# Antibody substitutions at a helical surface of a ribonuclease III domain protein

The target was a ribonuclease III domain-containing protein from Vampirovibrio. The site was a largely helical surface on which hydrophobic side chains lay among acidic and basic ones, and the binder was an antibody Fv. A structure prediction model, not an experiment, supplied all the structures and outcomes described here.

Target sequence: MSEAADSAFHNLPHPRALAFLGDAVFELFLRELAVAQGLSQSRDLHDFTTRHAKASAQVALFHQLKPHLTEAELELVRQGRNVGVGTGRRSDQAAHRQATGLEALLGALALQQPSRLSELWALARPWLFNPPGAEG

Starting Fv: VH: EVQLQQSGPELVRPGASMKISCKASGYTFTGYEMNWVKQSHGKNLEWIGLILTGSGFTSYNQKFKGKATLTVDKSSSTAYMELLSLTSEDSAVYYCARNLLPYSPLYSSAYWGQGTTLTVSS VL: QAVVTQESALTTSPGETVTLTCRSSTGAVGKSSIANWVQEKPDHLFTGLIGGTVIRYPGVPARFSGSLIGDKAALTITGAQTEDEAIYFCALQSGNDAVFGGGTKLTVL

This is the structural model for those sequences.
Amino acid sequence: MSEAADSAFHNLPHPRALAFLGDAVFELFLRELAVAQGLSQSRDLHDFTTRHAKASAQVALFHQLKPHLTEAELELVRQGRNVGVGTGRRSDQAAHRQATGLEALLGALALQQPSRLSELWALARPWLFNPPGAEG
Amino acid sequence: EVQLQQSGPELVRPGASMKISCKASGYTFTGYEMNWVKQSHGKNLEWIGLILTGSGFTSYNQKFKGKATLTVDKSSSTAYMELLSLTSEDSAVYYCARNLLPYSPLYSSAYWGQGTTLTVSS
Amino acid sequence: QAVVTQESALTTSPGETVTLTCRSSTGAVGKSSIANWVQEKPDHLFTGLIGGTVIRYPGVPARFSGSLIGDKAALTITGAQTEDEAIYFCALQSGNDAVFGGGTKLTVL
């Protein structure tokens, strides 16, 4: 157990910067996944990525991953959630803050633990194609 | 070149356990997904599960939870599948198969082992 | 859970174009799954051909291609050759599992 996800993070940027990076990390994976399904029409590519990028879909992804996260990873999610900016209705605000929490985690993993990031994508299999709460 | 060499055929008694090996060569072992697949009587294939060869993380088909256990030995570049409490229904050919690219779950089963025939009989 | 359906057998001739299909019981392939195609030749010789639904793996002849046709994944062999006689399995990765189809026996006469 030399390079496990249990390793502490070191000298991370501010949680807002991590979430900024994590948004791009998440989008890149969604685009790769859309292409891997054989989608080629612009509308199909857009609809797939938009469905998965909704804050409610990201909340569902977090719940799928949560049982597998370390204490350090959960702390990053909380830090990202705390700096998230809510917009719209109150229920939507909570979802947007939680999505920012997930993005902060993804950003940190991309910077310091890319093997762990890949493991989380493997753990996300139940969510990849039919994310709960993505309708709407 | 990527090669996956599996252990040879086995004849075992009901109730026993059996471990099948899959020795990898021609690439850096860690960082990949190793999948395991069952082929019953030359018929349909069933996905058993996978193991991430770097971390040891496993994910199983629900049907095979409690039946199969996947492990790796990084020092020998070998993946293992142990089958428990064997019955005649476990008689099959078993394969290991590696994904195409490191750290990517999107391109599975690119390179296959030659198969290991398991016969469970009294 | 999902049932993956393939043609049981197809016959073609050298030089012809043949298309094998792979359908999921749970929805359109391109909206619910990633397809992989695998070739089985005599004595359990398995070779990966296509992954990510459309990506031809290294070393696979250019006559093999993967695509979506309507709701199905498709494997097309453009200019079939006698050595292409084999059983072709699709696997659909969806939800928690990968599910294999029953395989298509391709005969090249």

Binder residues are marked HC (heavy chain) or LC (light chain), and unmarked residues belong to the target. Numbering is sequential along each chain and follows no antibody scheme. Each design was made from and compared with the reference, meaning the best design up to that point.

In the starting complex, HC E33 formed a salt bridge with R125. Along the same target helix, HC L52 lay against E119, HC F57 against E119 and L123, and HC Y103 against S115 and S118, while LC N96 met P126. On another helix, HC L106 contacted E32, L33 and A36, and LC I34 bridged L33, A36 and the more distant F129. LC T53 hydrogen-bonded to the backbone of A36, and framework residue LC L68 rested on G38.

## CDR-H2 and the light-chain loops

Design 1, HC L52Y/Y103H, ranked lower than the starting reference. The CDR-H2 leucine had packed against E119 and the CDR-H3 tyrosine against S115 and S118, but the variant could not be placed reliably, so its contacts were unknown. Extra bulk beside E119 or a smaller, more polar ring beside the serines could have been responsible.

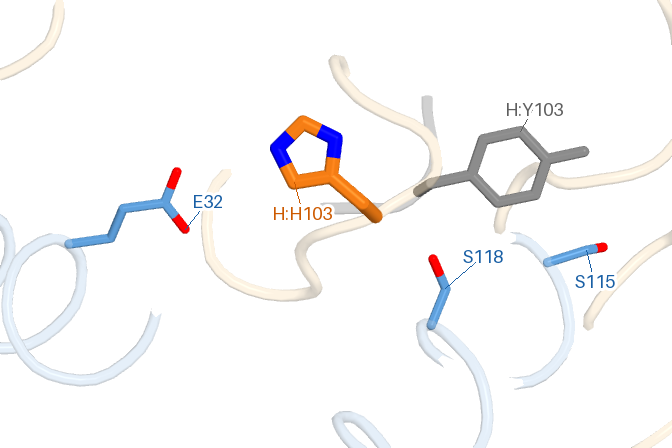
HC Y103H near target E32, S115 and S118, with the old side chain in gray, the new one in orange and target residues in blue. In every panel, a dashed line is a polar contact in that particular model; some don't hold up in repeat predictions, and the text doesn't count them.

Design 2, HC F57E with LC G30S/T53W, was predicted to impair binding. No dependable binding mode emerged. Glutamate in CDR-H2 replaced a ring that had covered E119 and L123, which may have cost hydrophobic contact and brought like charges together. In CDR-L2, tryptophan removed the small hydroxyl-bearing side chain at the A36 backbone. LC G30, in CDR-L1, had only grazed Q37 and L39.

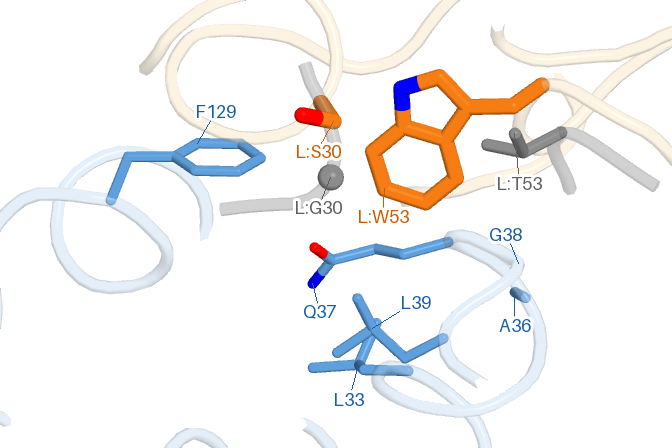
LC T53W/G30S with target L33, A36, Q37, G38, L39 and F129.

Design 3 combined HC L50T with LC I34L and underperformed in silico. HC L50 had been at the fringe of R125, whereas LC I34 had sat against L33, A36 and F129. Leucine is as hydrophobic as isoleucine but branches differently, so shape may have mattered. With the variant's position uncertain, however, the contacts did not reveal the cause.

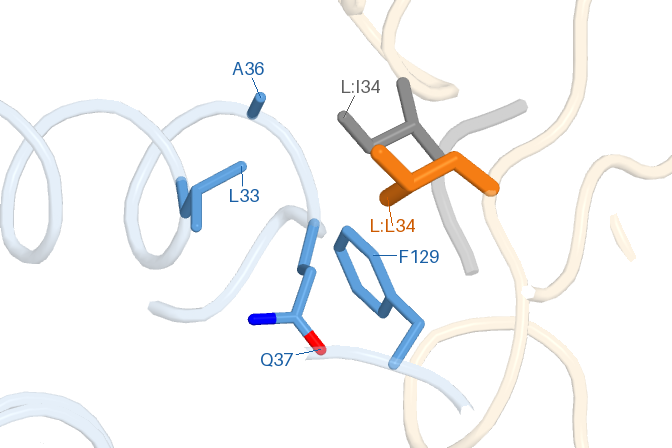
LC I34L beside target L33, A36, Q37 and F129.

Design 4, HC F57M with LC G95D, ranked far lower. The model found no convincing placement for it. Methionine retained hydrophobic character near E119 and L123 but gave up a flat, rigid ring. In CDR-L3, aspartate added bulk and charge where glycine had skimmed R125, P126 and F129, and it may have crowded the target or strained the loop.

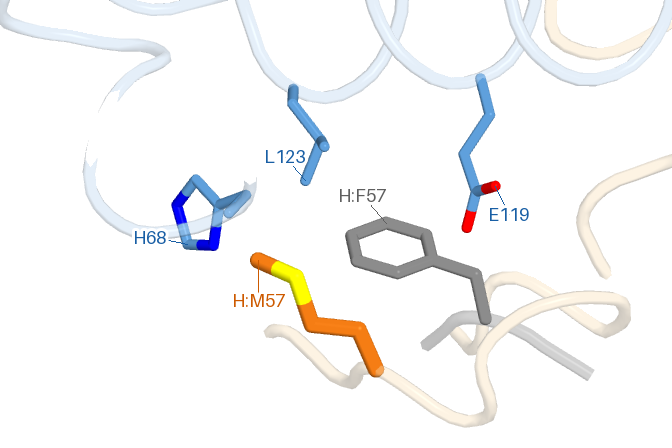
HC F57M with target H68, E119 and L123.

Design 5, LC G30Y/I34A, ranked about level with the reference and was not kept. The new tyrosine packed against L39, while alanine lost the isoleucine's hold on L33 and A36 and only brushed Q37 and F129. Elsewhere, gains such as a backbone hydrogen bond between HC P102 and S118 came with losses such as the contact of LC T53 with G38. These changes may have offset one another, and LC I34 was evidently replaceable in this setting.

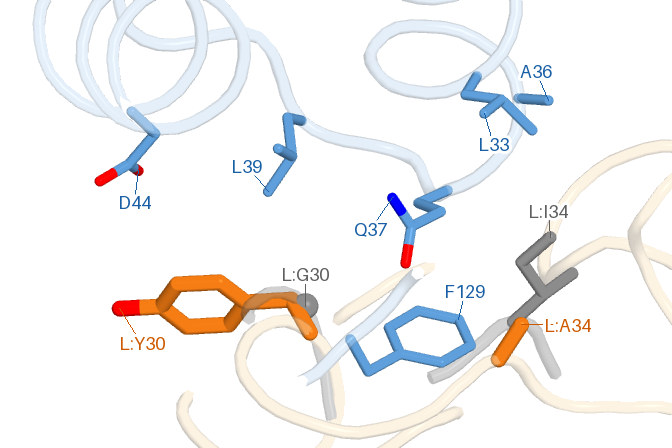
LC I34A/G30Y among target L33, A36, Q37, L39, D44 and F129.

Design 6, LC G30L/G52T/T53E, was expected to hurt binding severely. Its orientation on the target was unresolved. In the reference, LC G52 lay just within reach of V35 and A36, and LC T53 both bonded to A36 and packed against Q37 and G38. Such a close backbone approach plausibly left little room for a branched residue followed by a long, charged one. Size alone at LC position 30 was a less likely cause, since design 5 had accommodated tyrosine there.

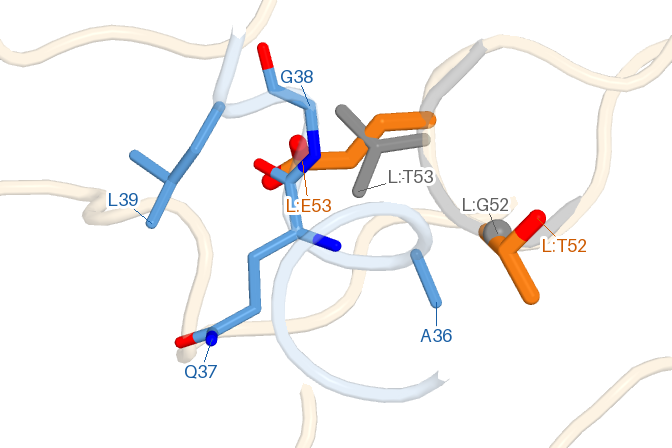
LC T53E/G52T laid onto the reference pose, with target A36, Q37, G38 and L39.

Design 7, HC L52H/S55N with LC Q93E, underperformed by a wide margin in silico. No trustworthy complex was obtained. Histidine put a polar ring where leucine had packed against E119, which may have disturbed that fit. The other positions had made only marginal contact, HC S55 with E119 and LC Q93 with R125 and F129. Any attraction between the new glutamate and R125 was not enough to rescue the combination.

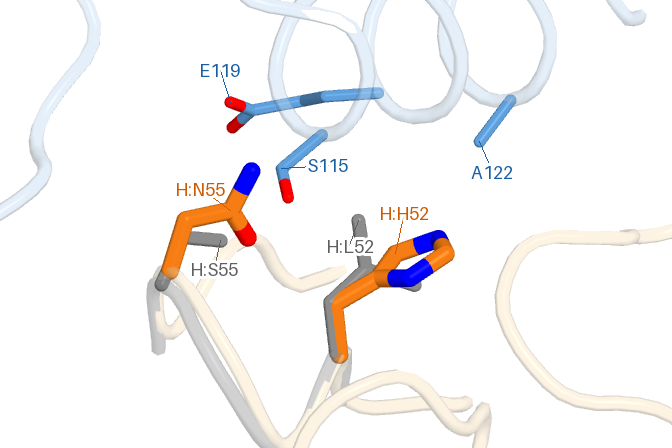
HC S55N/L52H laid onto the reference pose, near target S115, E119 and A122.

Design 8, HC L52W with LC T53Q/S94H, was predicted to diminish binding sharply. It also lacked a well-defined pose. Tryptophan greatly enlarged the residue facing E119, and histidine enlarged a CDR-L3 residue at the edge of F129. Glutamine can form hydrogen bonds, but its greater reach may not have suited the A36 backbone. Both HC L52 and LC T53 had now been replaced in several lower-ranking designs, though never alone.

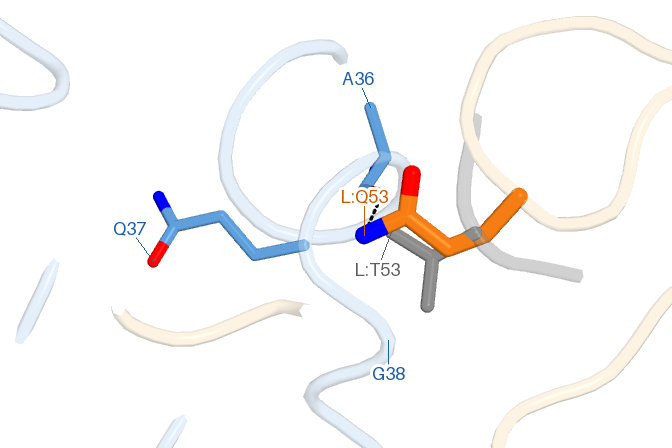
LC T53Q next to target A36, Q37 and G38.

## CDR-H3 and its neighboring loops

Design 9, HC G54S/Y103F, left predicted binding essentially unchanged, and the starting Fv remained the reference. Phenylalanine preserved the packing against S115 and S118 and extended it to P114, suggesting that the tyrosine hydroxyl contributed little in this pose. The CDR-H2 serine made a glancing contact with S115, where glycine had made no steady contact.

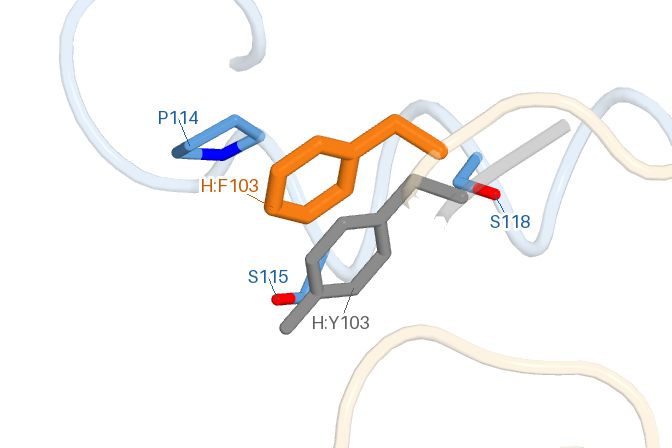
HC Y103F with target P114, S115 and S118.

Design 10, HC P105I with LC S94T/N96D, ranked higher and became the reference. The CDR-H3 proline had scarcely reached W121 and R125. Isoleucine instead nestled among F29, L33, W121, A124, R125 and L128 and made a backbone hydrogen bond with R125. The light-chain positions kept their earlier contacts, LC T94 faintly with F129 and LC D96 with P126. Nearby packing was redistributed, with HC L52 gaining L123 and HC L106 losing E32, among other changes. A branched hydrocarbon entering a mostly hydrophobic patch was the likeliest explanation, although that substitution was not isolated.

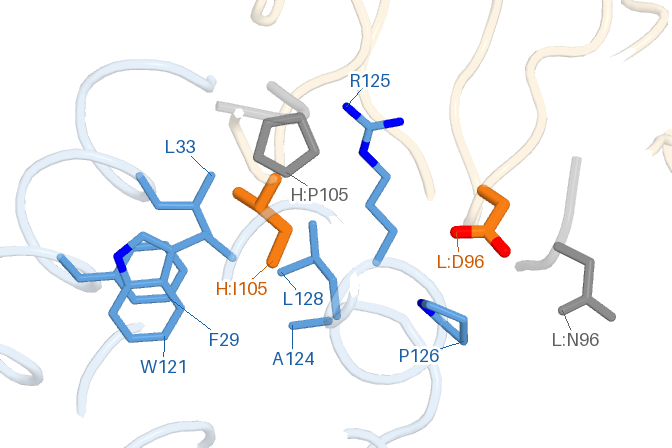
HC P105I and LC N96D with target F29, L33, W121, A124, R125, P126 and L128, the old binder laid onto the new pose.

Design 11, HC S104R/I105L, underperformed the new reference in silico. Arginine formed a salt bridge with E32, but the serine's backbone hydrogen bond with R125 disappeared. Leucine contacted only A122, losing both the isoleucine's hydrophobic surroundings and its bond with R125. The added charge pair apparently did not compensate for the altered seating of the loop.

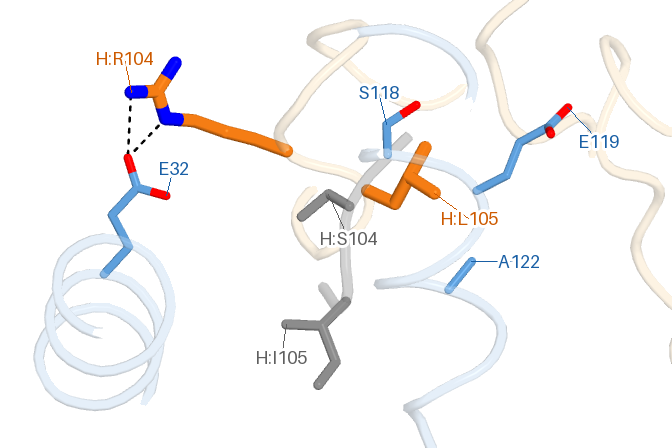
HC I105L/S104R with target E32, S118, E119 and A122, the old binder laid onto the new pose.

Design 12, HC S109E/A110N, was expected neither to help nor to hurt, and it was not carried forward. Neither CDR-H3 position touched the target steadily before or after, yet the pose shifted. HC I105 left F29, L33 and W121, while HC Y103 gained W121 and backbone hydrogen bonds linked HC G54 to E119 and HC L101 to R125. Residues outside the interface thus seemed able to tip the binder into a different but comparable arrangement.

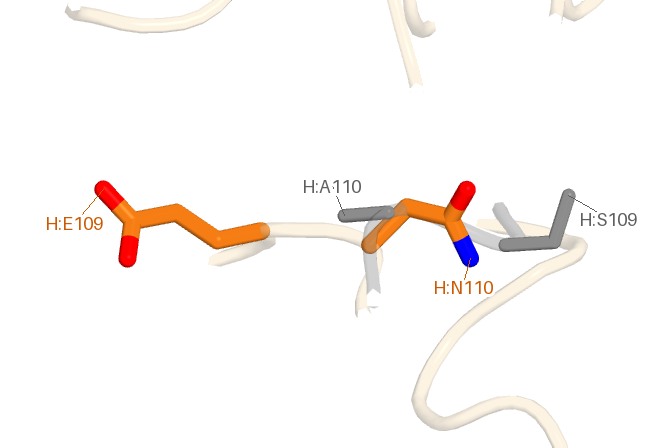
HC S109E/A110N, the old binder laid onto the new pose, with no target residue close enough to be drawn.

Design 13, HC P102I with LC D97Y, was predicted to improve binding and replaced design 10 as the reference. The substituted residues' own contacts did not explain this. HC I102 exchanged a faint contact with S118 for faint ones with A36 and R125, and LC Y97, in CDR-L3, had no steady contact, like the aspartate before it. The pose moved, however, bringing HC Y103 against W121, A122 and R125 as HC I105 withdrew from F29, L33 and W121. Removing proline's backbone constraint may have let CDR-H3 settle differently, though an indirect effect of LC Y97 was also possible.

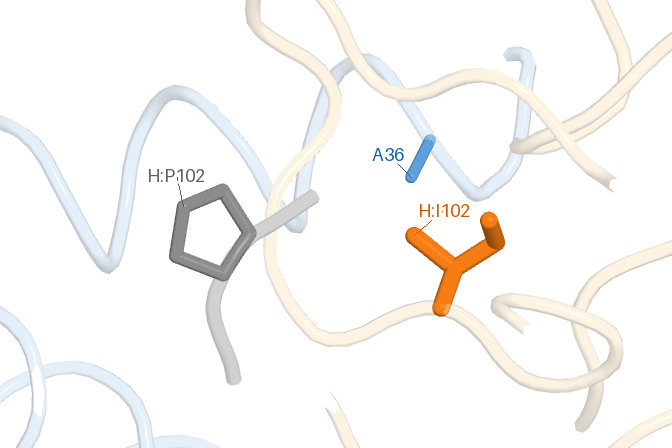
HC P102I near target A36, the old binder laid onto the new pose.

## The heavy-chain loops around E119 and R125

Design 14, HC L50N/L52G/L101N, ranked far lower than the reference. The model could not settle on a bound arrangement. Glycine deleted a side chain that by then packed against E119, A122 and L123, and asparagines replaced CDR-H2 and CDR-H3 leucines that had lightly contacted R125. Losing so much hydrophobic surface probably weakened packing against the helix, within the binder, or both.

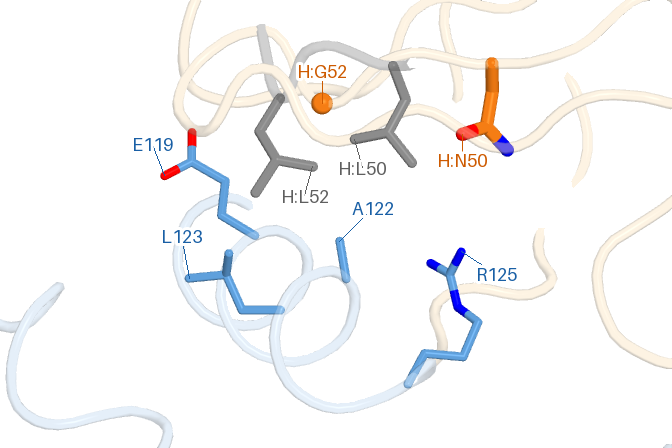
HC L52G/L50N with target E119, A122, L123 and R125.

Design 15, HC G54Y/N99D, outperformed the reference in silico and was kept. Where glycine had hardly reached E119, tyrosine lay against S115, R116 and E119 and made a backbone hydrogen bond with E119. HC T30 gained a hydrogen bond to S115 and HC I105 a backbone hydrogen bond with E32, while HC L52 lost A122. The ring plausibly helped by extending the interface over a polar stretch of helix. HC position 99, in CDR-H3, had no steady target contact in either form, but an indirect contribution could not be excluded.

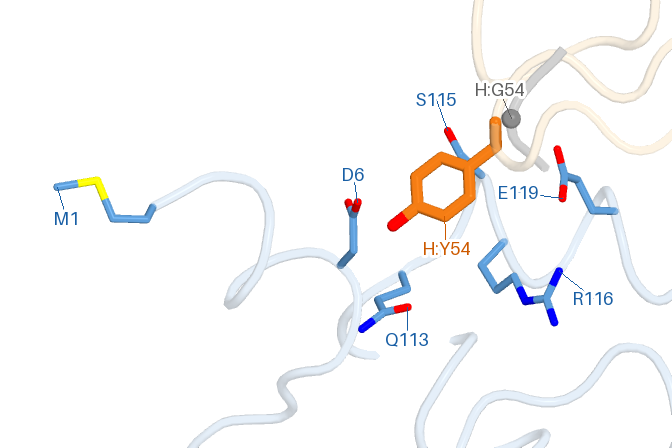
HC G54Y with target M1, D6, Q113, S115, R116 and E119.

## The assembled interface

Design 15 was the best overall. It ranked far higher than the starting Fv, and its interface was predicted with confidence. It carried HC G54Y/N99D/P102I/P105I and LC S94T/N96D/D97Y.

Final Fv: VH: EVQLQQSGPELVRPGASMKISCKASGYTFTGYEMNWVKQSHGKNLEWIGLILTYSGFTSYNQKFKGKATLTVDKSSSTAYMELLSLTSEDSAVYYCARDLLIYSILYSSAYWGQGTTLTVSS VL: QAVVTQESALTTSPGETVTLTCRSSTGAVGKSSIANWVQEKPDHLFTGLIGGTVIRYPGVPARFSGSLIGDKAALTITGAQTEDEAIYFCALQTGDYAVFGGGTKLTVL

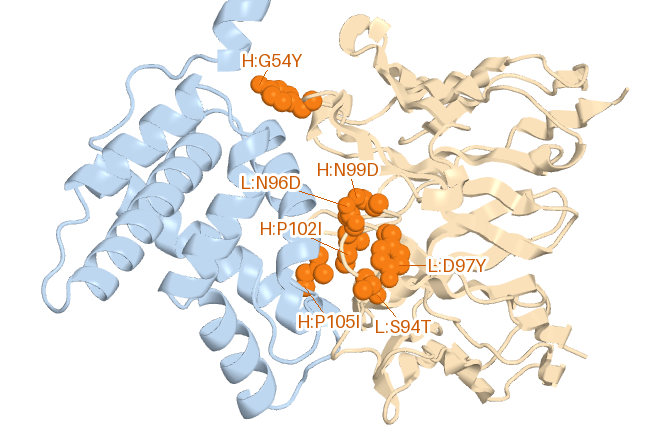
The whole final complex, with the target in pale blue, the binder in pale orange and side chains that differ from the start as orange spheres.

The predictions favored a binder that covered the S115–R125 helix with aromatic and aliphatic side chains while keeping an acidic partner, HC E33, for R125. Tyrosine suited HC position 54, over S115, R116 and E119, and HC position 103, over S118, W121, A122 and R125. HC L52 and HC F57 provided hydrophobic contact with L123.

On the other helix, the favored CDR-H3 hydrogen-bonded to E32 through HC S104, HC I105 and HC L106, with HC I105 also covering V35 and A36 and HC L106 reaching L28. Designs with isoleucine in place of proline at HC positions 102 and 105 ranked higher, although the hydrophobic patch first occupied by HC I105 did not have to stay filled by it. In the light chain, the predictions favored a small, hydrogen-bonding LC T53 at the A36 backbone, supported by LC I34 against A36, Q37 and F129, LC L68 against G38 and LC D96 against P126.

The predictions disfavored designs that put a ring or glycine at HC position 52, removed the ring of HC F57, made HC L50 polar, or lengthened LC T53. They also disfavored trading CDR-H3 packing and backbone bonds for a salt bridge. Because every design combined substitutions, these preferences remained inferences, best supported where several different replacements pointed the same way.